The surface that the nanobody covered was a set of strands and loops with a short helical stretch, where aromatic and aliphatic side chains lay among charged ones. It belonged to the S1 motif domain of the ATP-dependent RNA helicase dhx8 from Dictyostelium discoideum.

Target sequence: YKIYDGKVSSINDYGCFVTLEGIAGRRDGLVHISQILSGRTKLNHPSDVVKRNQQVKVKILSVASSKISLSMK

Starting nanobody: QVQLVETGGGLVQAGGSLRLSCAASGSTSRLFLTGWFRQAPGKEREFVATIMAINGIIYYADSVKGRFTISRDNGKNMVYLQMHSLKPEDTAIYYCAALELLGDDVTDSEQYWGQGTQVTVSS

Predicted starting complex, target first:
Amino acid sequence: YKIYDGKVSSINDYGCFVTLEGIAGRRDGLVHISQILSGRTKLNHPSDVVKRNQQVKVKILSVASSKISLSMK
Amino acid sequence: QVQLVETGGGLVQAGGSLRLSCAASGSTSRLFLTGWFRQAPGKEREFVATIMAINGIIYYADSVKGRFTISRDNGKNMVYLQMHSLKPEDTAIYYCAALELLGDDVTDSEQYWGQGTQVTVSS
């Protein structure tokens, strides 16, 4: 898996959206809450670990109909 | 606008099974994902299971893997949570929740919640 740099653009109960950097065109994807790396064994909300505009590293899990699924793990 | 209605909650003995249903109505064409959260008394709400609308990717919380199965019926706008091997620790209000994308920008989204359905697992 290639690791991409990205920036957290928004946060919701299901996870966070991340804008990928260093690629052609704007590409956004969802990091599902189960894919957020944490020092805790259990997250209650993604905002416990990430915040808007935070720089993160992500892997691409899948791409479908211009929808991107990402992971921080 | 999306409305979510849960059904199928109830009282069941430990080791038993229960199937929850979530009916979605209204403007459902932009739903990105649907799934289940739960909240036990005195605890924070926690993620249970998610199914993605477009690609069908499924996520489970570690505590329910191998025991719960999420599925959907696109023709009926239904999402199901089949629960097996239920434990007293699974006792909670279960909420159906959906995420809708608002327009072309995937960062513009809206969350919808059902009213919840009680699941009680007796020892």

Nothing was measured in a laboratory: the structures were predicted, and every effect was judged by computation. Numbering ran sequentially along each chain. Each candidate was made by editing the reference, the best binder up to that point.

## Candidate 1: G35L, L99K, V106F

Three edits fell on binder G35, whose backbone hydrogen-bonded to target Y14, and on L99 and V106, which shared target F17 and touched N12 and D28 respectively. They left the nanobody a far weaker predicted binder. No reliable pose emerged. Crowding or a poorly accommodated charge could have been responsible, but no edit could be singled out.

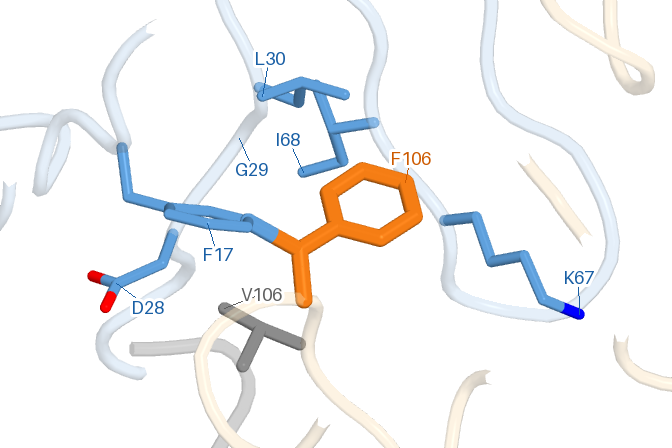
V106F is shown near target F17 and D28, with the old side chain gray, the new one orange and target residues blue. In every panel, a dashed line is a polar contact in that particular model; only those that persist from model to model count as bonds in the text.

## Candidate 2: L33V, Q111W

Binder L33 had rested on target Y14, while Q111 touched target N12 and hydrogen-bonded to the side chain and backbone of D13. Modelled binding under L33V and Q111W was severely impaired, and the complex could not be placed with confidence. Tryptophan probably could not reproduce glutamine's bonds, though valine may also have contributed.

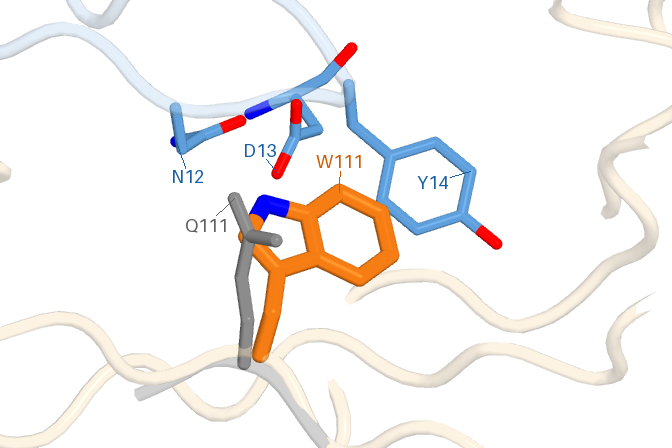
Q111W is laid onto the reference pose beside target N12, D13 and Y14.

## Candidate 3: A97E

In CDR3, A97 had lain against target Y14 and bonded to it through the backbone. As a result of A97E, predicted affinity was lost. Glutamate kept both contacts but approached target D13, and binder Q111 lost a hydrogen bond to that aspartate. Repulsion between the carboxylates was the likely cause.

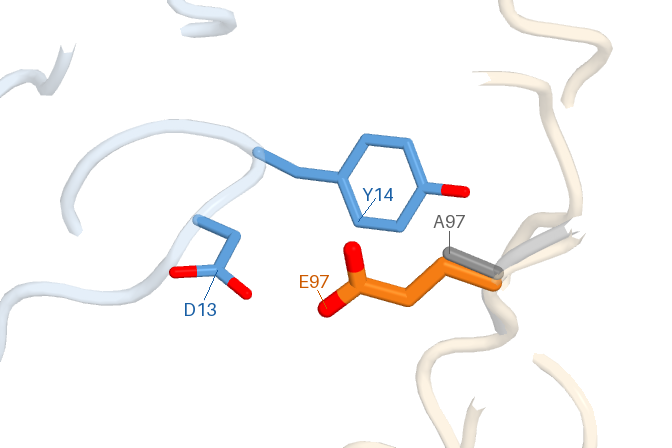
A97E is shown with target D13 and Y14.

## Candidate 4: N55Y, Y59D

In CDR2, N55 had hydrogen-bonded to target S62, and Y59 had covered target H32 and Q35. N55Y with Y59D left a much weaker binder in the prediction, without a dependable pose. Losing the ring at 59 was a plausible cause, though the pair did not isolate it.

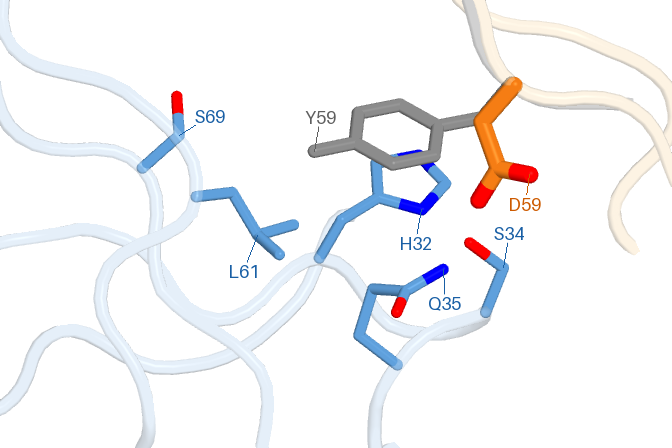
Y59D is laid onto the reference pose near target H32 and Q35.

## Candidate 5: Y59V

Y59V alone replaced the ring lying on target H32 and Q35. Predicted binding was greatly impaired, and the pose became uncertain. A short, branched side chain presumably could not span the surface that the ring had covered.

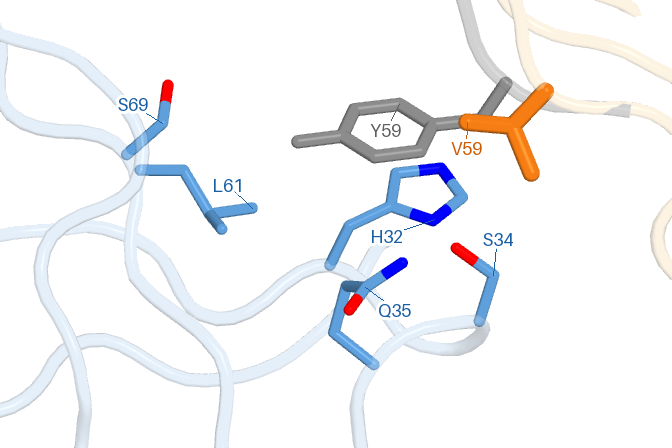
Y59V is shown near target H32, Q35 and L61.

## Candidate 6: Q111T

Q111T shortened the CDR3 residue that met target N12 and D13. Computed affinity was gained, and this became the reference. Threonine still touched and hydrogen-bonded to D13, but gave up N12 and the bond to the target backbone. The contacts did not explain the gain, although a less flexible side chain may cost less to hold in place.

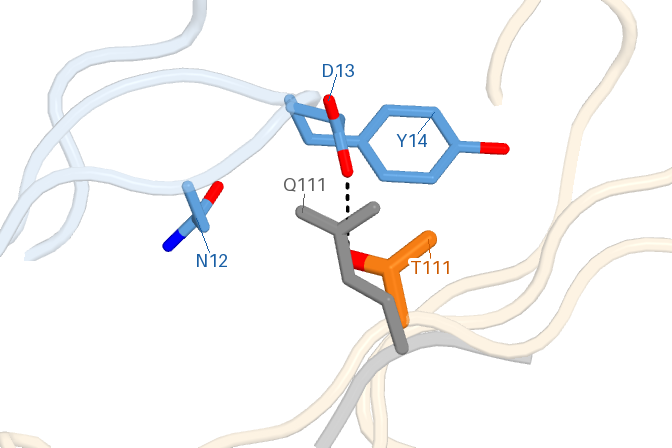
Q111T is shown with target N12, D13 and Y14.

## Candidate 7: T50I, D105A

Binder T50 had touched target Y14 and hydrogen-bonded to H32, while binder D105 formed a salt bridge with target R26. T50I and D105A left a far weaker predicted binder with no trustworthy pose. Each removed a polar partner, so either could have mattered.

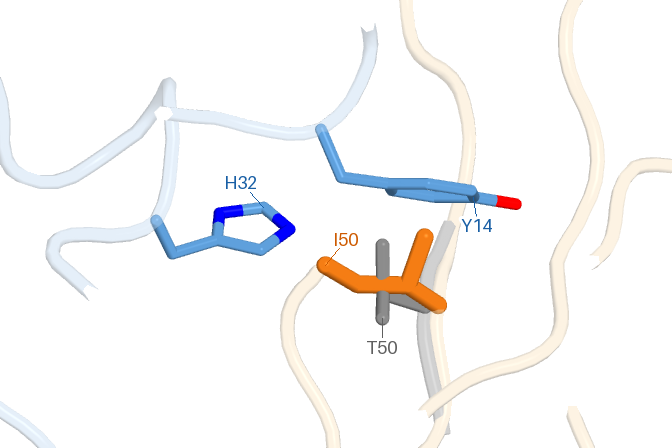
T50I is laid onto the reference pose beside target Y14 and H32.

## Candidate 8: I54S, S109N

Binder I54 had leaned on target A64 and K67, and S109 had only grazed target N12 and F17. Modelled binding under I54S and S109N was improved, and both were carried forward. Binder N109 settled against F17, while S54 merely brushed K67. Fuller coverage of the ring or a more polar CDR2 loop might have helped.

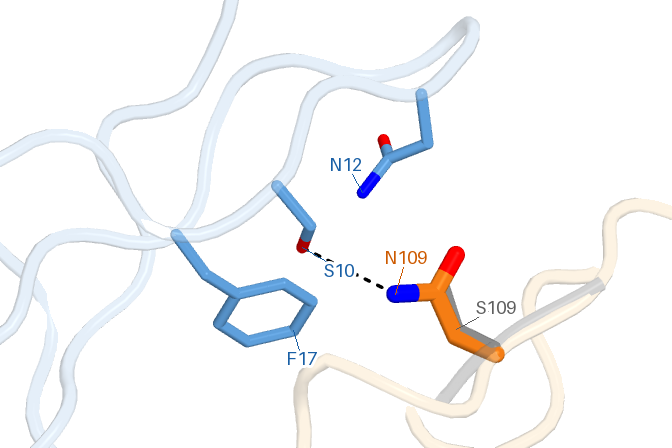
S109N is shown with target S10, N12 and F17.

## Candidate 9: F32V, L33F

In CDR1, F32 had contacted target F17, L30 and K67, next to L33 on target Y14. With F32V and L33F, much predicted affinity was lost. Binder F33 reached target Y14, L30 and H32, but V32 scarcely met L30. A ring at 33 apparently could not substitute for one at 32.

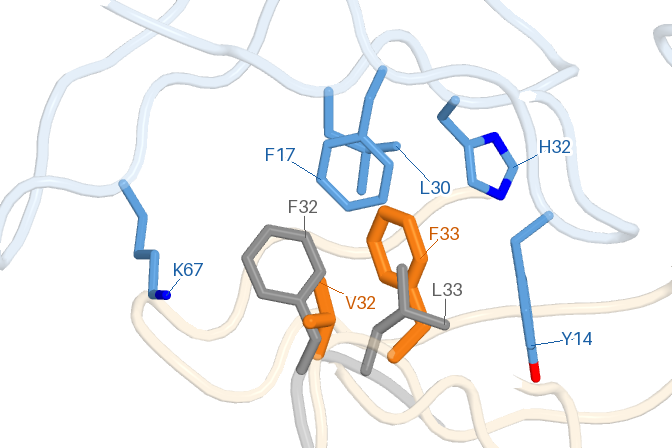
L33F and F32V are shown among target Y14, F17, L30, H32 and K67.

## Candidate 10: F32W

F32W enlarged the ring facing target F17, L30 and K67. It left an about equally good predicted binder and was not kept. Tryptophan held the same partners, and nearby gains included a bond from the backbone of binder L31 to K67. The site seemed to accept either aromatic residue.

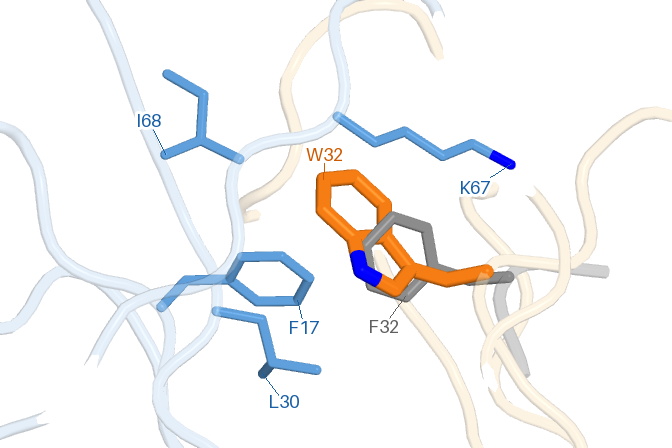
F32W is shown with target F17, L30 and K67.

## Candidate 11: N55I, Y59F

N55I removed the amide bonded to target S62, and Y59F took the hydroxyl from the ring on target H32 and Q35. Computed binding was roughly preserved, and the reference stood. Binder I55 lay against target S62, K67, I68 and S69, while F59 kept its partners and added target L61. The extra packing brought no clear benefit, but the hydroxyl appeared dispensable.

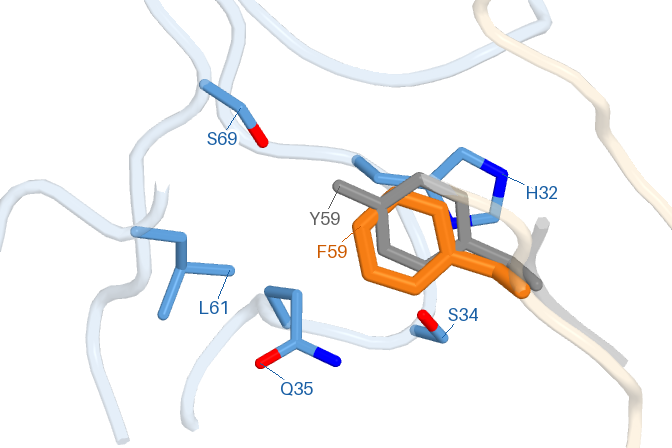
Y59F is shown with target H32, Q35 and L61.

## Candidate 12: F32W, L33A, Y59F

F32W and Y59F revisited the rings on target F17 and H32 respectively, while L33A trimmed the side chain on target Y14. Predicted affinity was gained, and all three entered the reference. Binder W32 added target G29, A33 retained Y14, and F59 added L61. The backbones of binder S29 and L31 both bonded to target K67. Alanine may have made room for tryptophan to settle, but it was never tested alone.

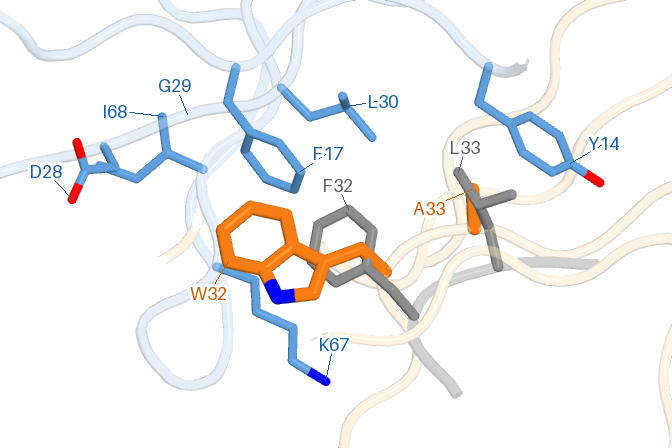
F32W and L33A are shown with target Y14, F17, G29, L30 and K67.

## Candidate 13: L31K, M52K

Binder L31 had bonded through its backbone to target K67, and M52 had covered target L30 and H32. Lysine at both positions left a far weaker modelled binder. The pose shifted, K31 made no lasting contact, K52 only skimmed K67, and both CDR1 bonds to K67 disappeared. Positive charge near that target lysine and lost nonpolar packing were both plausible causes.

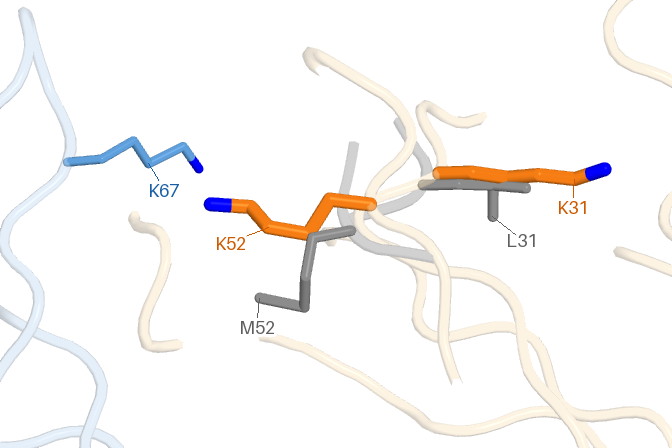
M52K and L31K are shown near target K67, with the old binder laid onto the new pose.

## Candidate 14: L99V

L99V shortened a CDR3 side chain that touched target N12, Y14, F17 and L30. Predicted binding was essentially preserved, and the edit was not adopted. Valine retained only Y14, but binder W32, F37 and A53 gained contacts with target I68, D13 and K67 respectively, perhaps in compensation.

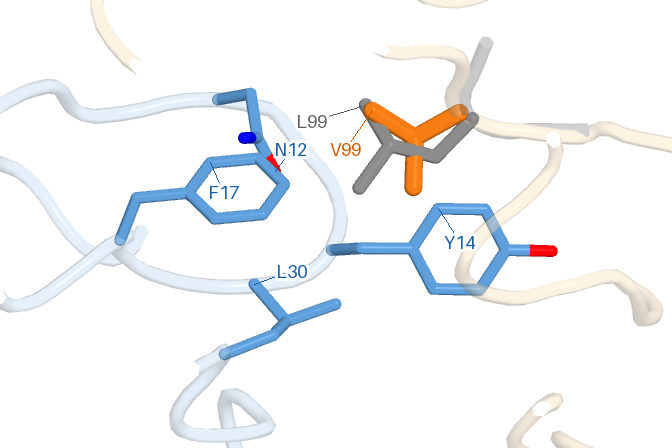
L99V is shown with target N12, Y14, F17 and L30.

## Candidate 15: T50K

T50K replaced the threonine seated against target Y14 and hydrogen-bonded to H32. As a result, computed affinity fell sharply, and no credible pose remained. Together with the candidate carrying isoleucine here, this suggested a need for a small hydrogen-bonding residue.

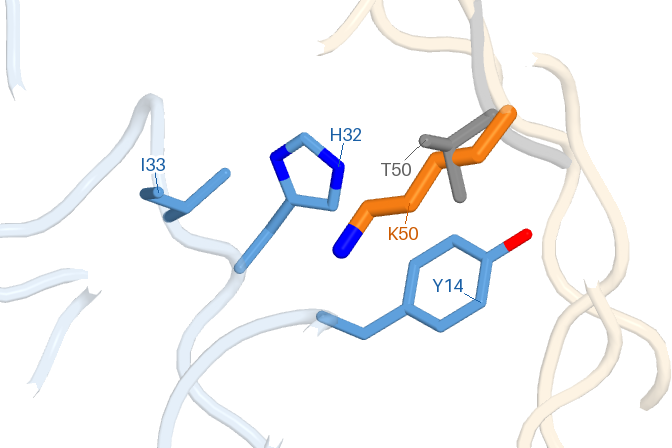
T50K is laid onto the reference pose beside target Y14, H32 and I33.

## Candidate 16: I57L

In CDR2, I57 had touched target L61 and S62. I57L left the nanobody a comparable predicted binder and was not retained. Leucine kept only L61, and the CDR1 bonds to target K67 were lost. New hydrogen bonds from binder N55 to target S62 and binder T111 to target D13 may have offset this.

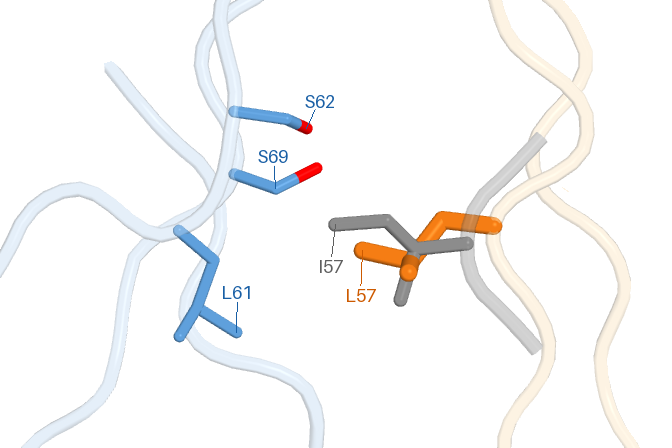
I57L is shown with target L61, S62 and S69.

## The resulting design

Candidate 12 was the best overall. It carried F32W, L33A, I54S, Y59F, S109N and Q111T, and was predicted to bind far better than the start, with a confidently modelled interface.

Final sequence: QVQLVETGGGLVQAGGSLRLSCAASGSTSRLWATGWFRQAPGKEREFVATIMASNGIIFYADSVKGRFTISRDNGKNMVYLQMHSLKPEDTAIYYCAALELLGDDVTDNETYWGQGTQVTVSS

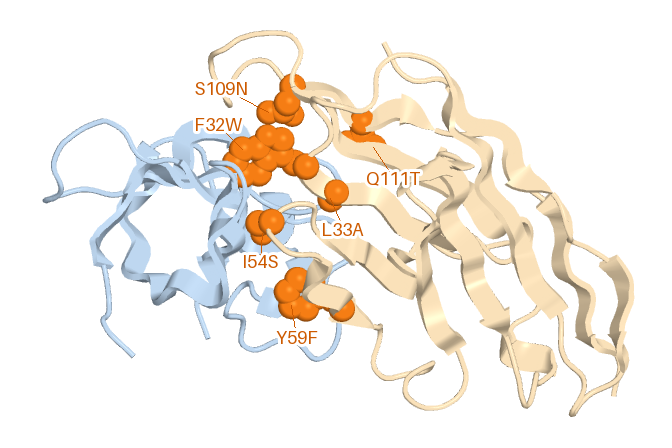
The final complex is shown with the target pale blue, the binder pale orange and side chains that differ from the start as orange spheres.

The predictions favored a binder that enclosed target Y14, F17, L30 and H32. That meant aromatic residues at binder positions 32 and 59, best as tryptophan and phenylalanine together with alanine at 33, and compact hydrogen-bonding threonines at 50 and 111. Serine at 54 and asparagine at 109 were favored as a pair. Small G35 and A97 offered their backbones to target Y14, while binder R45, E46 and D105 paired with target D13, K42 and R26 respectively. Binder positions 57 and 99 tolerated conservative aliphatic edits.

The clearest things to avoid were an acid at 97 beside target D13, lysine at 50 and valine in place of the ring at 59. Losing the ring at 32, adding bulk at 35 or 111, and placing lysines at 31 and 52 were also disfavored, though only on the evidence of combined edits.